The target was a polyhydroxyalkanoic acid system family protein from Derxia, possibly a single domain of it, with the sequence: MASISITRNHQLGLEGARRVSQKVVDKLAEKFGLSSGGWQGNSLAFYRPGVDGKVQISDSRVEVTIELGFMFAGFAGAIEQQLAASIDKAIAAG

The starting design was a 66-residue minibinder with the sequence: NEEEFGGEYDAEARRLRKIRMIQAMLDIMERLEKELQKTDDPEEKREILRVIRELERMVLRLLSMD

Modelled complex:
């Protein structure tokens, strides 16, 4: 089992964070074949068998956590690098 | 000039093919994990794990090309 946790501060407000988070999740879902479950308040889940992820947002923070099953644990470093780059790029774009 | 636009379409097609390959390999790994959980034979388990590791290596290579 491997875990990824990334937190970023931002000044986009809640609606901006929602937009940014949706873009990030959509990009990951395309690349890794993930499904997403719509927004539940300020939380967005994304998953496939062996991957369990969640984005939580506020007016000043985005937090992404991903739990990887044992067979996918070897991807943790690569996923984290791509997630961090995607979040940073999306926040910078506004 | 179609030659200039052909380059852009070729790059996008290559990107999509890479994504589809990654997804296909992840799907195969998922199916192999299910088979691993059903298998009691240690030799068969070892072979399934070997294939999973090879697929993992291939996916990691594809991800590093981004």
């Amino acid at each position: 089992m491997a875990s990824i946790s990334i937190t970023r501060n931002h000044q986009l407000g809640l609606e901006g964070a929602r937009r940014v988070s949706q873009k990030v999740v959509d990009k990951l879902a395309e690349k890794f074949g993930l499904s997403s479950g719509g927004w539940q308040g300020n939380s967005l889940a994304f998953y496939r068998p062996g991957v369990d992820g969640k984005v939580q947002i506020s007016d000043s923070r985005v937090e992404v956590t991903i739990e990887l099953g044992f067979m996918f644990a070897g991807f943790a470093g690569a996923i984290e690098q791509q997630l961090a780059a995607s979040i940073d790029k999306a926040i910078a774009a506004g | 000039n179609e030659e200039e636009f052909g380059g852009e379409y070729d790059a996008e097609a290559r990107r999509l093919r890479k994504i589809r390959m990654i997804q296909a390999m992840l799907d195969i790994m998922e199916r192999l994990e299910k088979e691993l959980q059903k298998t009691d034979d240690p030799e068969e388990k070892r072979e399934i794990l070997r294939v999973i590791r090879e697929l993992e290596r291939m996916v990691l290579r594809l991800l590093s090309m981004d």

The site on the target had a hydrophobic patch, formed by Phe32 and Phe75 in helices and Phe70, Met71 and Phe72 in a loop, alongside the charged residues Glu30, Lys31 and Arg48. The binder met it with two helices, the first supplying Leu26, Met29 and several polar side chains, and the second Glu56, Val59, Leu60 and Leu63. All structures and binding effects described here were predicted by computation, and none is an experimental finding.

The first mutant combined E33Y and E35R, and the pair was predicted to be strongly affinity-enhancing. In the binder's first helix, Glu33 had lain against target Met71, whereas Tyr33 reached Phe70 as well. Binder Leu26 and Glu30 also gained contact with Met71. An aromatic ring plausibly suited this hydrophobic loop better than a carboxylate. Position 35 made no steady contact before or after, so the tyrosine was the likelier contributor, although it was not tested alone. This mutant became the current lead.

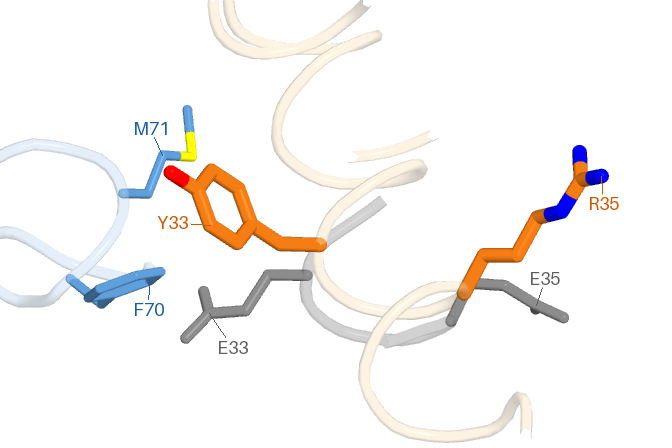
Replacements E33Y and E35R with target Phe70 and Met71, showing old side chains in gray, new ones in orange and target residues in blue. Only one of the repeated predictions is pictured each time, with dashes for its possible hydrogen bonds; the discussion ignores those that don't recur across predictions.

Together, E56I and V59D were computed to be highly unfavorable for binding. Glu56 and Val59, in the binder's second helix, had both packed against target Phe75, but the mutant could not be placed reliably on the target. Burying an aspartate beside a phenyl ring is generally costly, though either replacement could have been responsible.

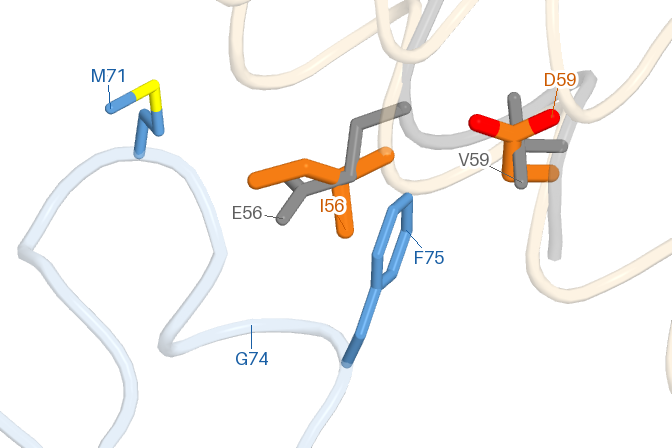
Replacements E56I and V59D beside target Met71, Gly74 and Phe75.

Introduced into the binder's first helix, R15K gave a lower predicted affinity. Arg15 had formed a salt bridge with target Glu30, while Lys15 held no steady contact. Since the positive charge was retained, the loss probably reflected arginine's longer reach and its ability to engage a carboxylate through a broad guanidinium group.

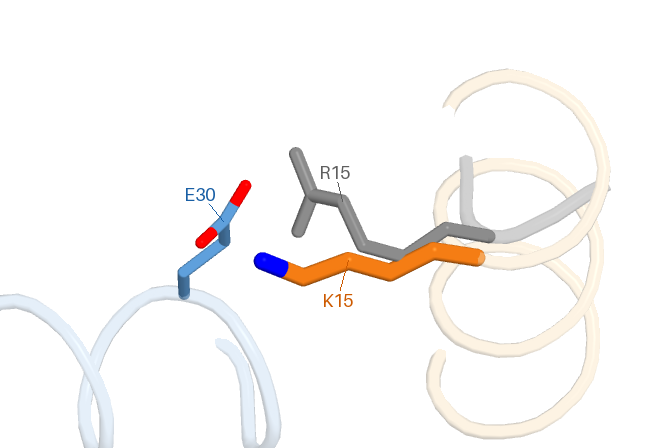
Replacement R15K beside target Glu30.

Relative to the current lead, E56I alone seemed in the model to strongly disfavor complex formation. The glutamate had rested on target Phe75, and with isoleucine no dependable binding mode emerged. This replacement was thus sufficient for a large loss without V59D. A neighboring aromatic ring evidently did not guarantee that a more hydrophobic residue would help, and the branched, wholly nonpolar side chain may have fitted poorly.

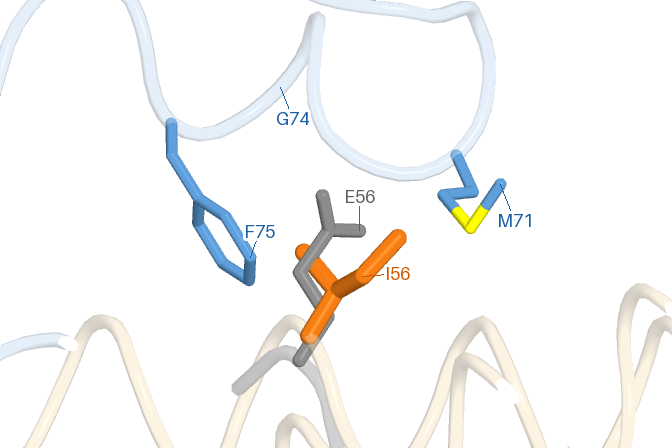
Replacement E56I beside target Met71, Gly74 and Phe75.

For the binder carrying Y33R and V59A, predicted association was heavily disfavored relative to the current lead. The position of the binder became uncertain. Arginine put a charge where Tyr33 had covered target Phe70 and Met71, and alanine shortened the side chain that had met target Phe75. Both could have weakened hydrophobic packing, and their shares could not be separated.

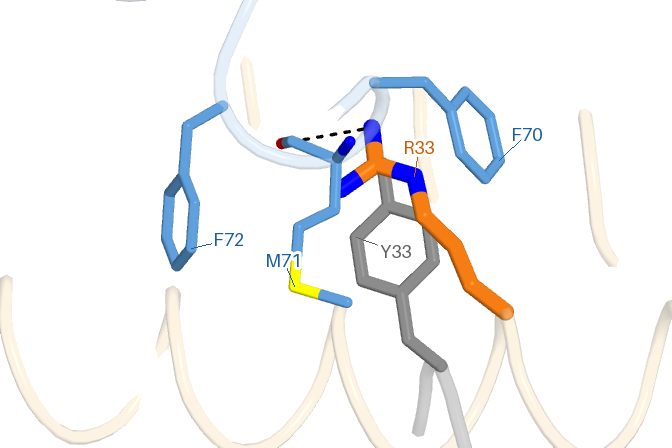
Replacement Y33R beside target Phe70, Met71 and Phe72.

Pairing Y33R with L63R was predicted to be sharply affinity-reducing. Leu63, in the binder's second helix, had packed against target Lys31 and Phe32 and made a backbone hydrogen bond to target Gln82. The mutant yielded no convincing complex. Arg63 would have brought positive charge close to a lysine and a phenyl ring, but the loss of Tyr33 might equally have accounted for the result.

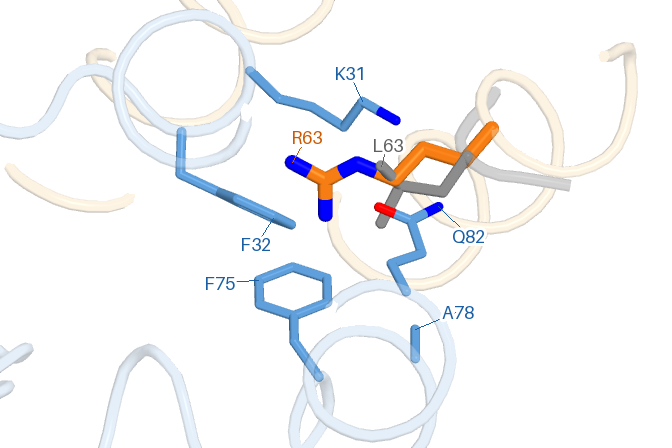
Replacement L63R, overlaid on the earlier design's pose, with target Lys31, Phe32, Phe75, Ala78 and Gln82.

The combination of L60W and D66H was computed to be very unfavorable for binding. Binder Leu60 had contacted target Phe75, whereas Asp66, at the binder's C-terminus, had no steady partner in this model of the lead. No trustworthy arrangement was found for the mutant. The bulky indole may have crowded the second helix away from the target, although a contribution from the histidine could not be excluded.

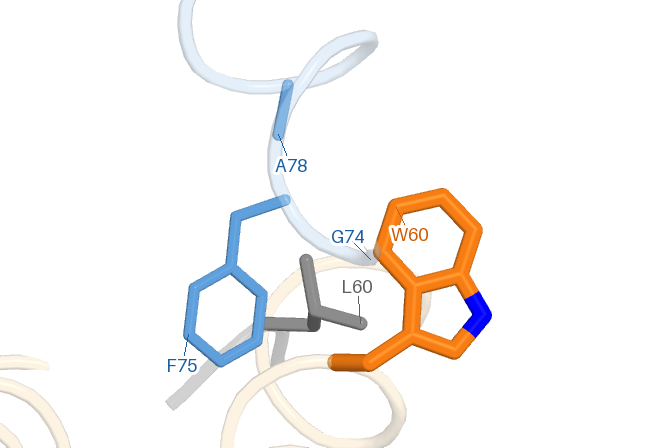
Replacement L60W beside target Gly74, Phe75 and Ala78.

Placed in the binder's first helix, Q23R gave an improved predicted affinity. Gln23 had hydrogen-bonded to the backbone of target Glu30 and packed against target Gly33. Arg23 preserved both interactions and also lay against target Lys31. Arginine is well suited to donating hydrogen bonds to backbone carbonyls, and its longer chain probably added packing surface. This mutant became the current lead.

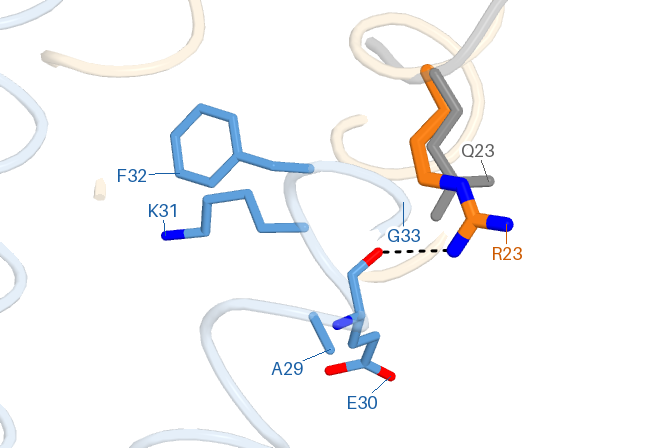
Replacement Q23R beside target Ala29, Glu30, Lys31, Phe32 and Gly33.

Compared with that lead, R15F with L26A appeared in the prediction to greatly disfavor complex formation. Binder Arg15 had paired with target Glu30, and binder Leu26 had nestled among target Phe32, Met71, Phe72 and Phe75. The mutant had no well-defined placement. Phenylalanine could not form the salt bridge, and alanine would have left a cavity in the middle of the hydrophobic patch, so both were plausible causes.

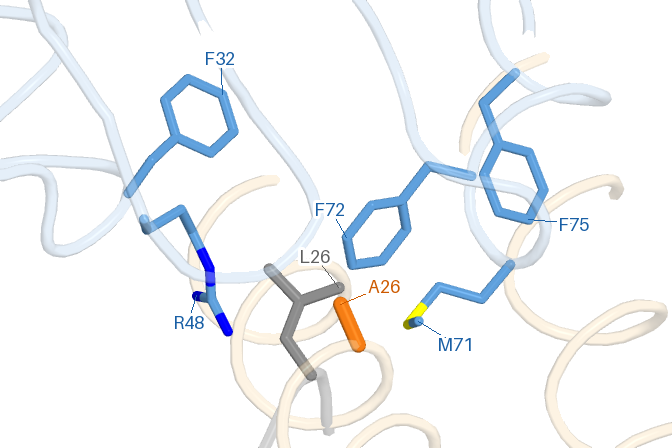
Replacement L26A among target Phe32, Arg48, Met71, Phe72 and Phe75.

For the binder carrying E47D, computed association was on par with the current lead. Neither glutamate nor aspartate at this position in the second helix engaged the target steadily. A replacement that kept the charge and lay away from the interface had little to disturb, and it was not carried forward.

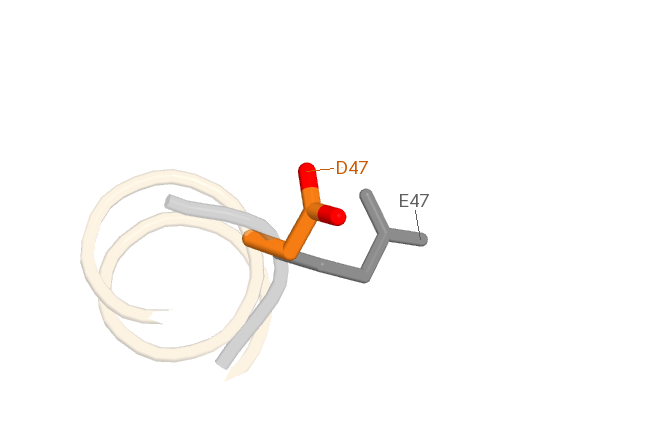
Replacement E47D, with no target residue near enough to be shown.

The double replacement I19K and V59S was predicted to be strongly affinity-reducing. Ile19, in the binder's first helix, had packed against target Glu30. Lys19 formed a salt bridge with that residue, but the bridge from binder Arg15 disappeared, suggesting that the two cations competed for one partner. Ser59 still touched target Phe75, though with a smaller, polar side chain, and binder Leu63 lost its backbone hydrogen bond to target Gln82. A bridge gained between binder Asp27 and target Arg48 did not compensate. New ion pairs were therefore no assurance of a better design.

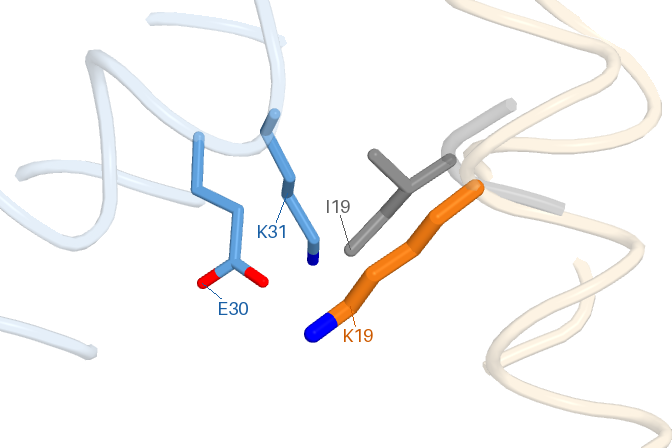
Replacement I19K beside target Glu30 and Lys31.

Taken together, R23Q and D66W were modelled as highly unfavorable for binding. Restoring Gln23 kept the hydrogen bond to the backbone of target Glu30 but gave up the packing on target Lys31. In the current lead, Asp66 had formed a salt bridge with Lys31 and a hydrogen bond with target Gln82, whereas Trp66 merely leaned on Lys31. Binder Leu63 also lost touch with that lysine, while the Asp27 bridge to target Arg48 appeared. The loss was larger than the earlier gain from Q23R, which suggested that replacing the terminal aspartate carried a cost of its own.

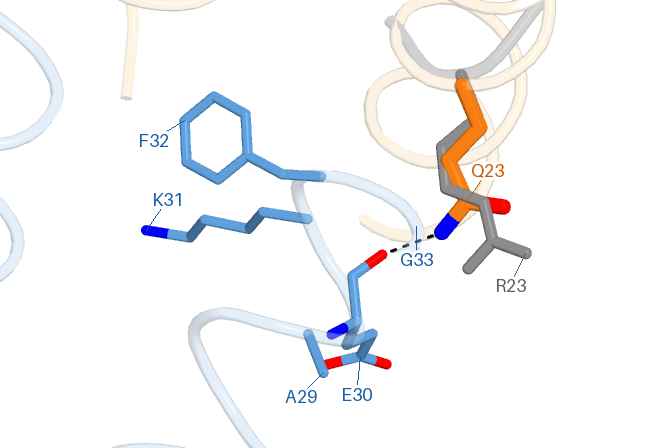
Replacement R23Q beside target Ala29, Glu30, Lys31, Phe32 and Gly33.

Introduced together, M29L and E56N left the predicted affinity essentially conserved. Leu29, in the binder's first helix, packed against target Met71 and Phe75 as methionine had, and Asn56 maintained the contact with Phe75. Binder Ile22 additionally reached target Lys31. Unless the two effects cancelled, position 56 did not need a negative charge, since it accepted a polar amide where isoleucine had been costly. The lead was unchanged.

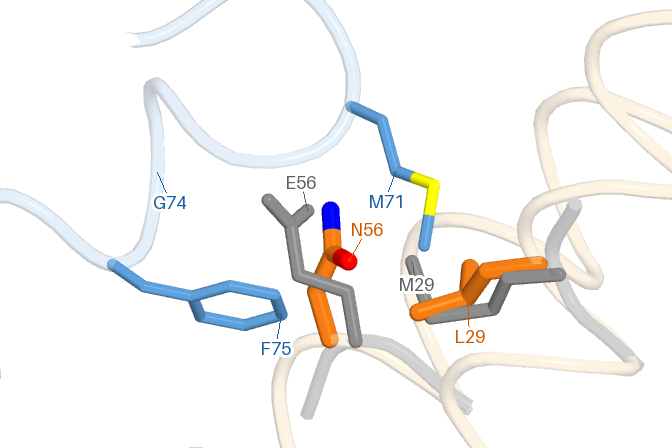
Replacements M29L and E56N beside target Met71, Gly74 and Phe75.

Relative to the current lead, I19E with E56K seemed in the model to severely disfavor complex formation. The original binder residues had packed against target Glu30 and Phe75, respectively, and the mutant did not settle into a credible complex. Glu19 might have been repelled by target Glu30, or the long, cationic Lys56 might have been poorly accommodated beside Phe75. The pair did not distinguish these possibilities.

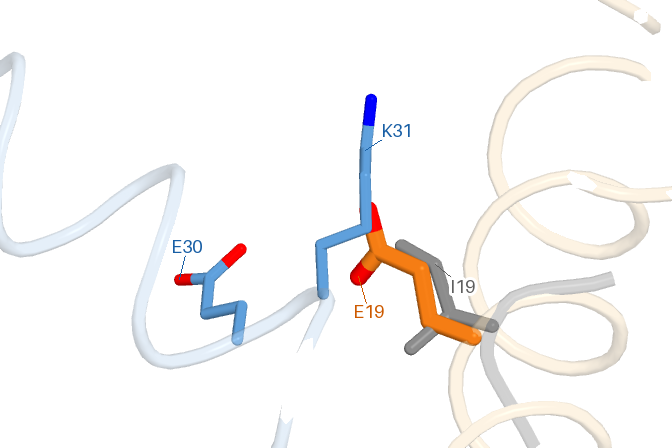
Replacement I19E beside target Glu30 and Lys31.

For the binder carrying V51K and I52M, predicted association was favored over the current lead. Neither original residue, both in the second helix, had contacted the target steadily. Lys51 still did not, but Met52 reached target Met71, presumably because its longer, flexible side chain could span the gap. The surrounding contacts shifted too: binder Ile19 met target Lys31, binder Asp27 bridged to target Arg48, and binder Met29 met target Phe72, while Leu26 lost Met71 and Leu63 lost Lys31. Methionine offered the more direct explanation, but neither replacement was isolated. Both were carried into the new lead.

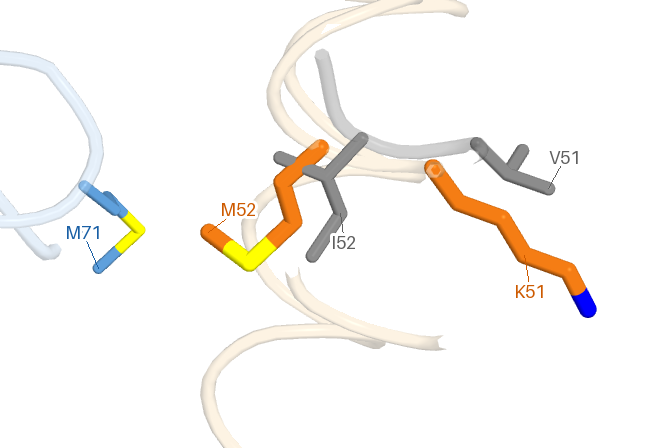
Replacements I52M and V51K with target Met71.

Combining E4M with I19D was predicted to be affinity-neutral. Position 4, in the binder's N-terminal loop, had no steady target contact in either form. Ile19 had packed against target Glu30 and Lys31. Asp19 retained contact with Lys31 and formed a salt bridge with it, but also sat close to the like charge of Glu30. Binder Ile22 gained contact with target Phe32. The lead was retained.

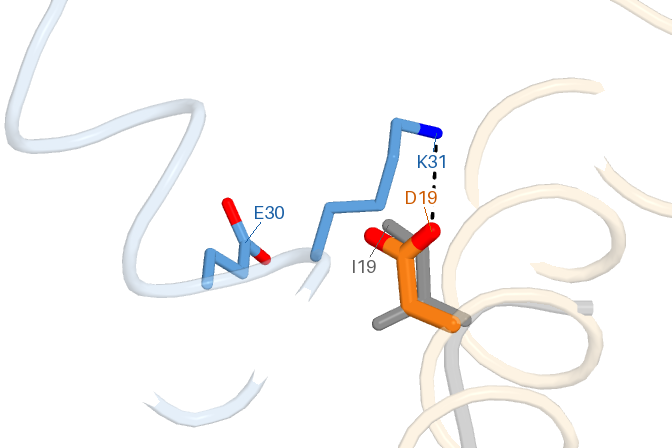
Replacement I19D, from the mutant that also carried E4M, beside target Glu30 and Lys31.

I19D with D41S was computed to be neutral for binding. Position 41, in the loop between the binder's helices, made no steady contact as aspartate or serine. Asp19 again paired with target Lys31 while approaching target Glu30, and Ile22 again reached target Phe32. This mutant was not adopted.

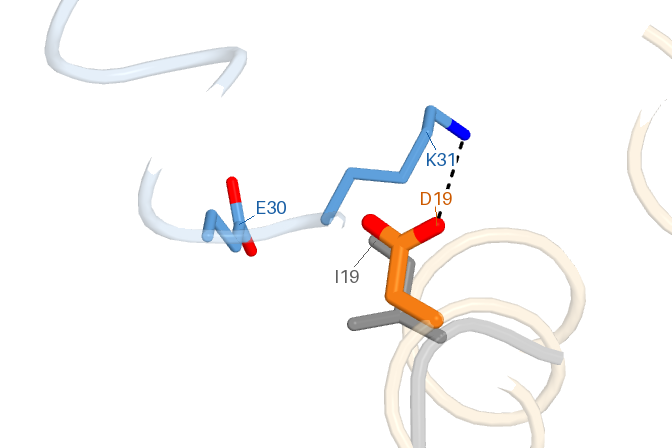
Replacement I19D, from the mutant that also carried D41S, beside target Glu30 and Lys31.

Introduced alone, I19D gave a predicted affinity that was about the same as the current lead's. The same contacts recurred, indicating that E4M and D41S had not masked an appreciable effect. Attraction to target Lys31 was probably offset by repulsion from target Glu30 and the loss of isoleucine's nonpolar surface.

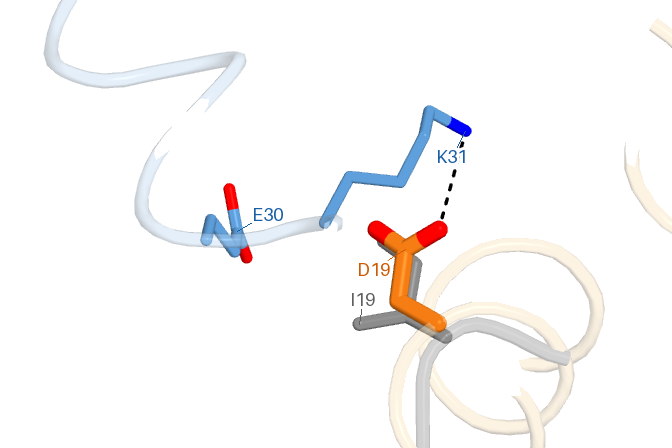
Replacement I19D on its own beside target Glu30 and Lys31.

The best design overall carried Q23R, E33Y, E35R, V51K and I52M. It was predicted to bind far better than the starting design, with a confidently modelled interface, and had the sequence: NEEEFGGEYDAEARRLRKIRMIRAMLDIMERLYKRLQKTDDPEEKREILRKMRELERMVLRLLSMD

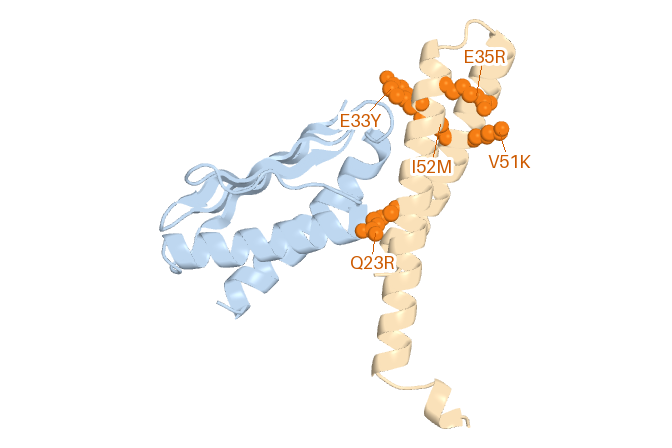
The final complex, with the target in pale blue, the binder in pale orange and side chains differing from the start as orange spheres.

The predictions favored a binder that covered the target's hydrophobic patch with well-fitted nonpolar side chains. Binder Leu26, Met29, Val59, Leu60 and Leu63 formed this core against target Phe32, Phe72 and Phase75's neighborhood, with leucine apparently acceptable at position 29. The favored designs extended it toward target Phe70 and Met71 with an aromatic residue at 33 and a methionine at 52. Around the core, they had arginine at 15 for target Glu30, arginine at 23 for the Glu30 backbone and adjacent residues, acidic residues at 27 and 30 for target Arg48, and aspartate at 66 for target Lys31. Position 56 suited glutamate or asparagine, and position 19 isoleucine or aspartate.

The clearest replacements to avoid, on these predictions, were isoleucine at 56 and lysine at 15, along with a return to glutamine at 23. Mutants that shrank, charged or greatly enlarged the core residues, or put arginine at 33, also fared poorly, although that evidence came only from paired replacements.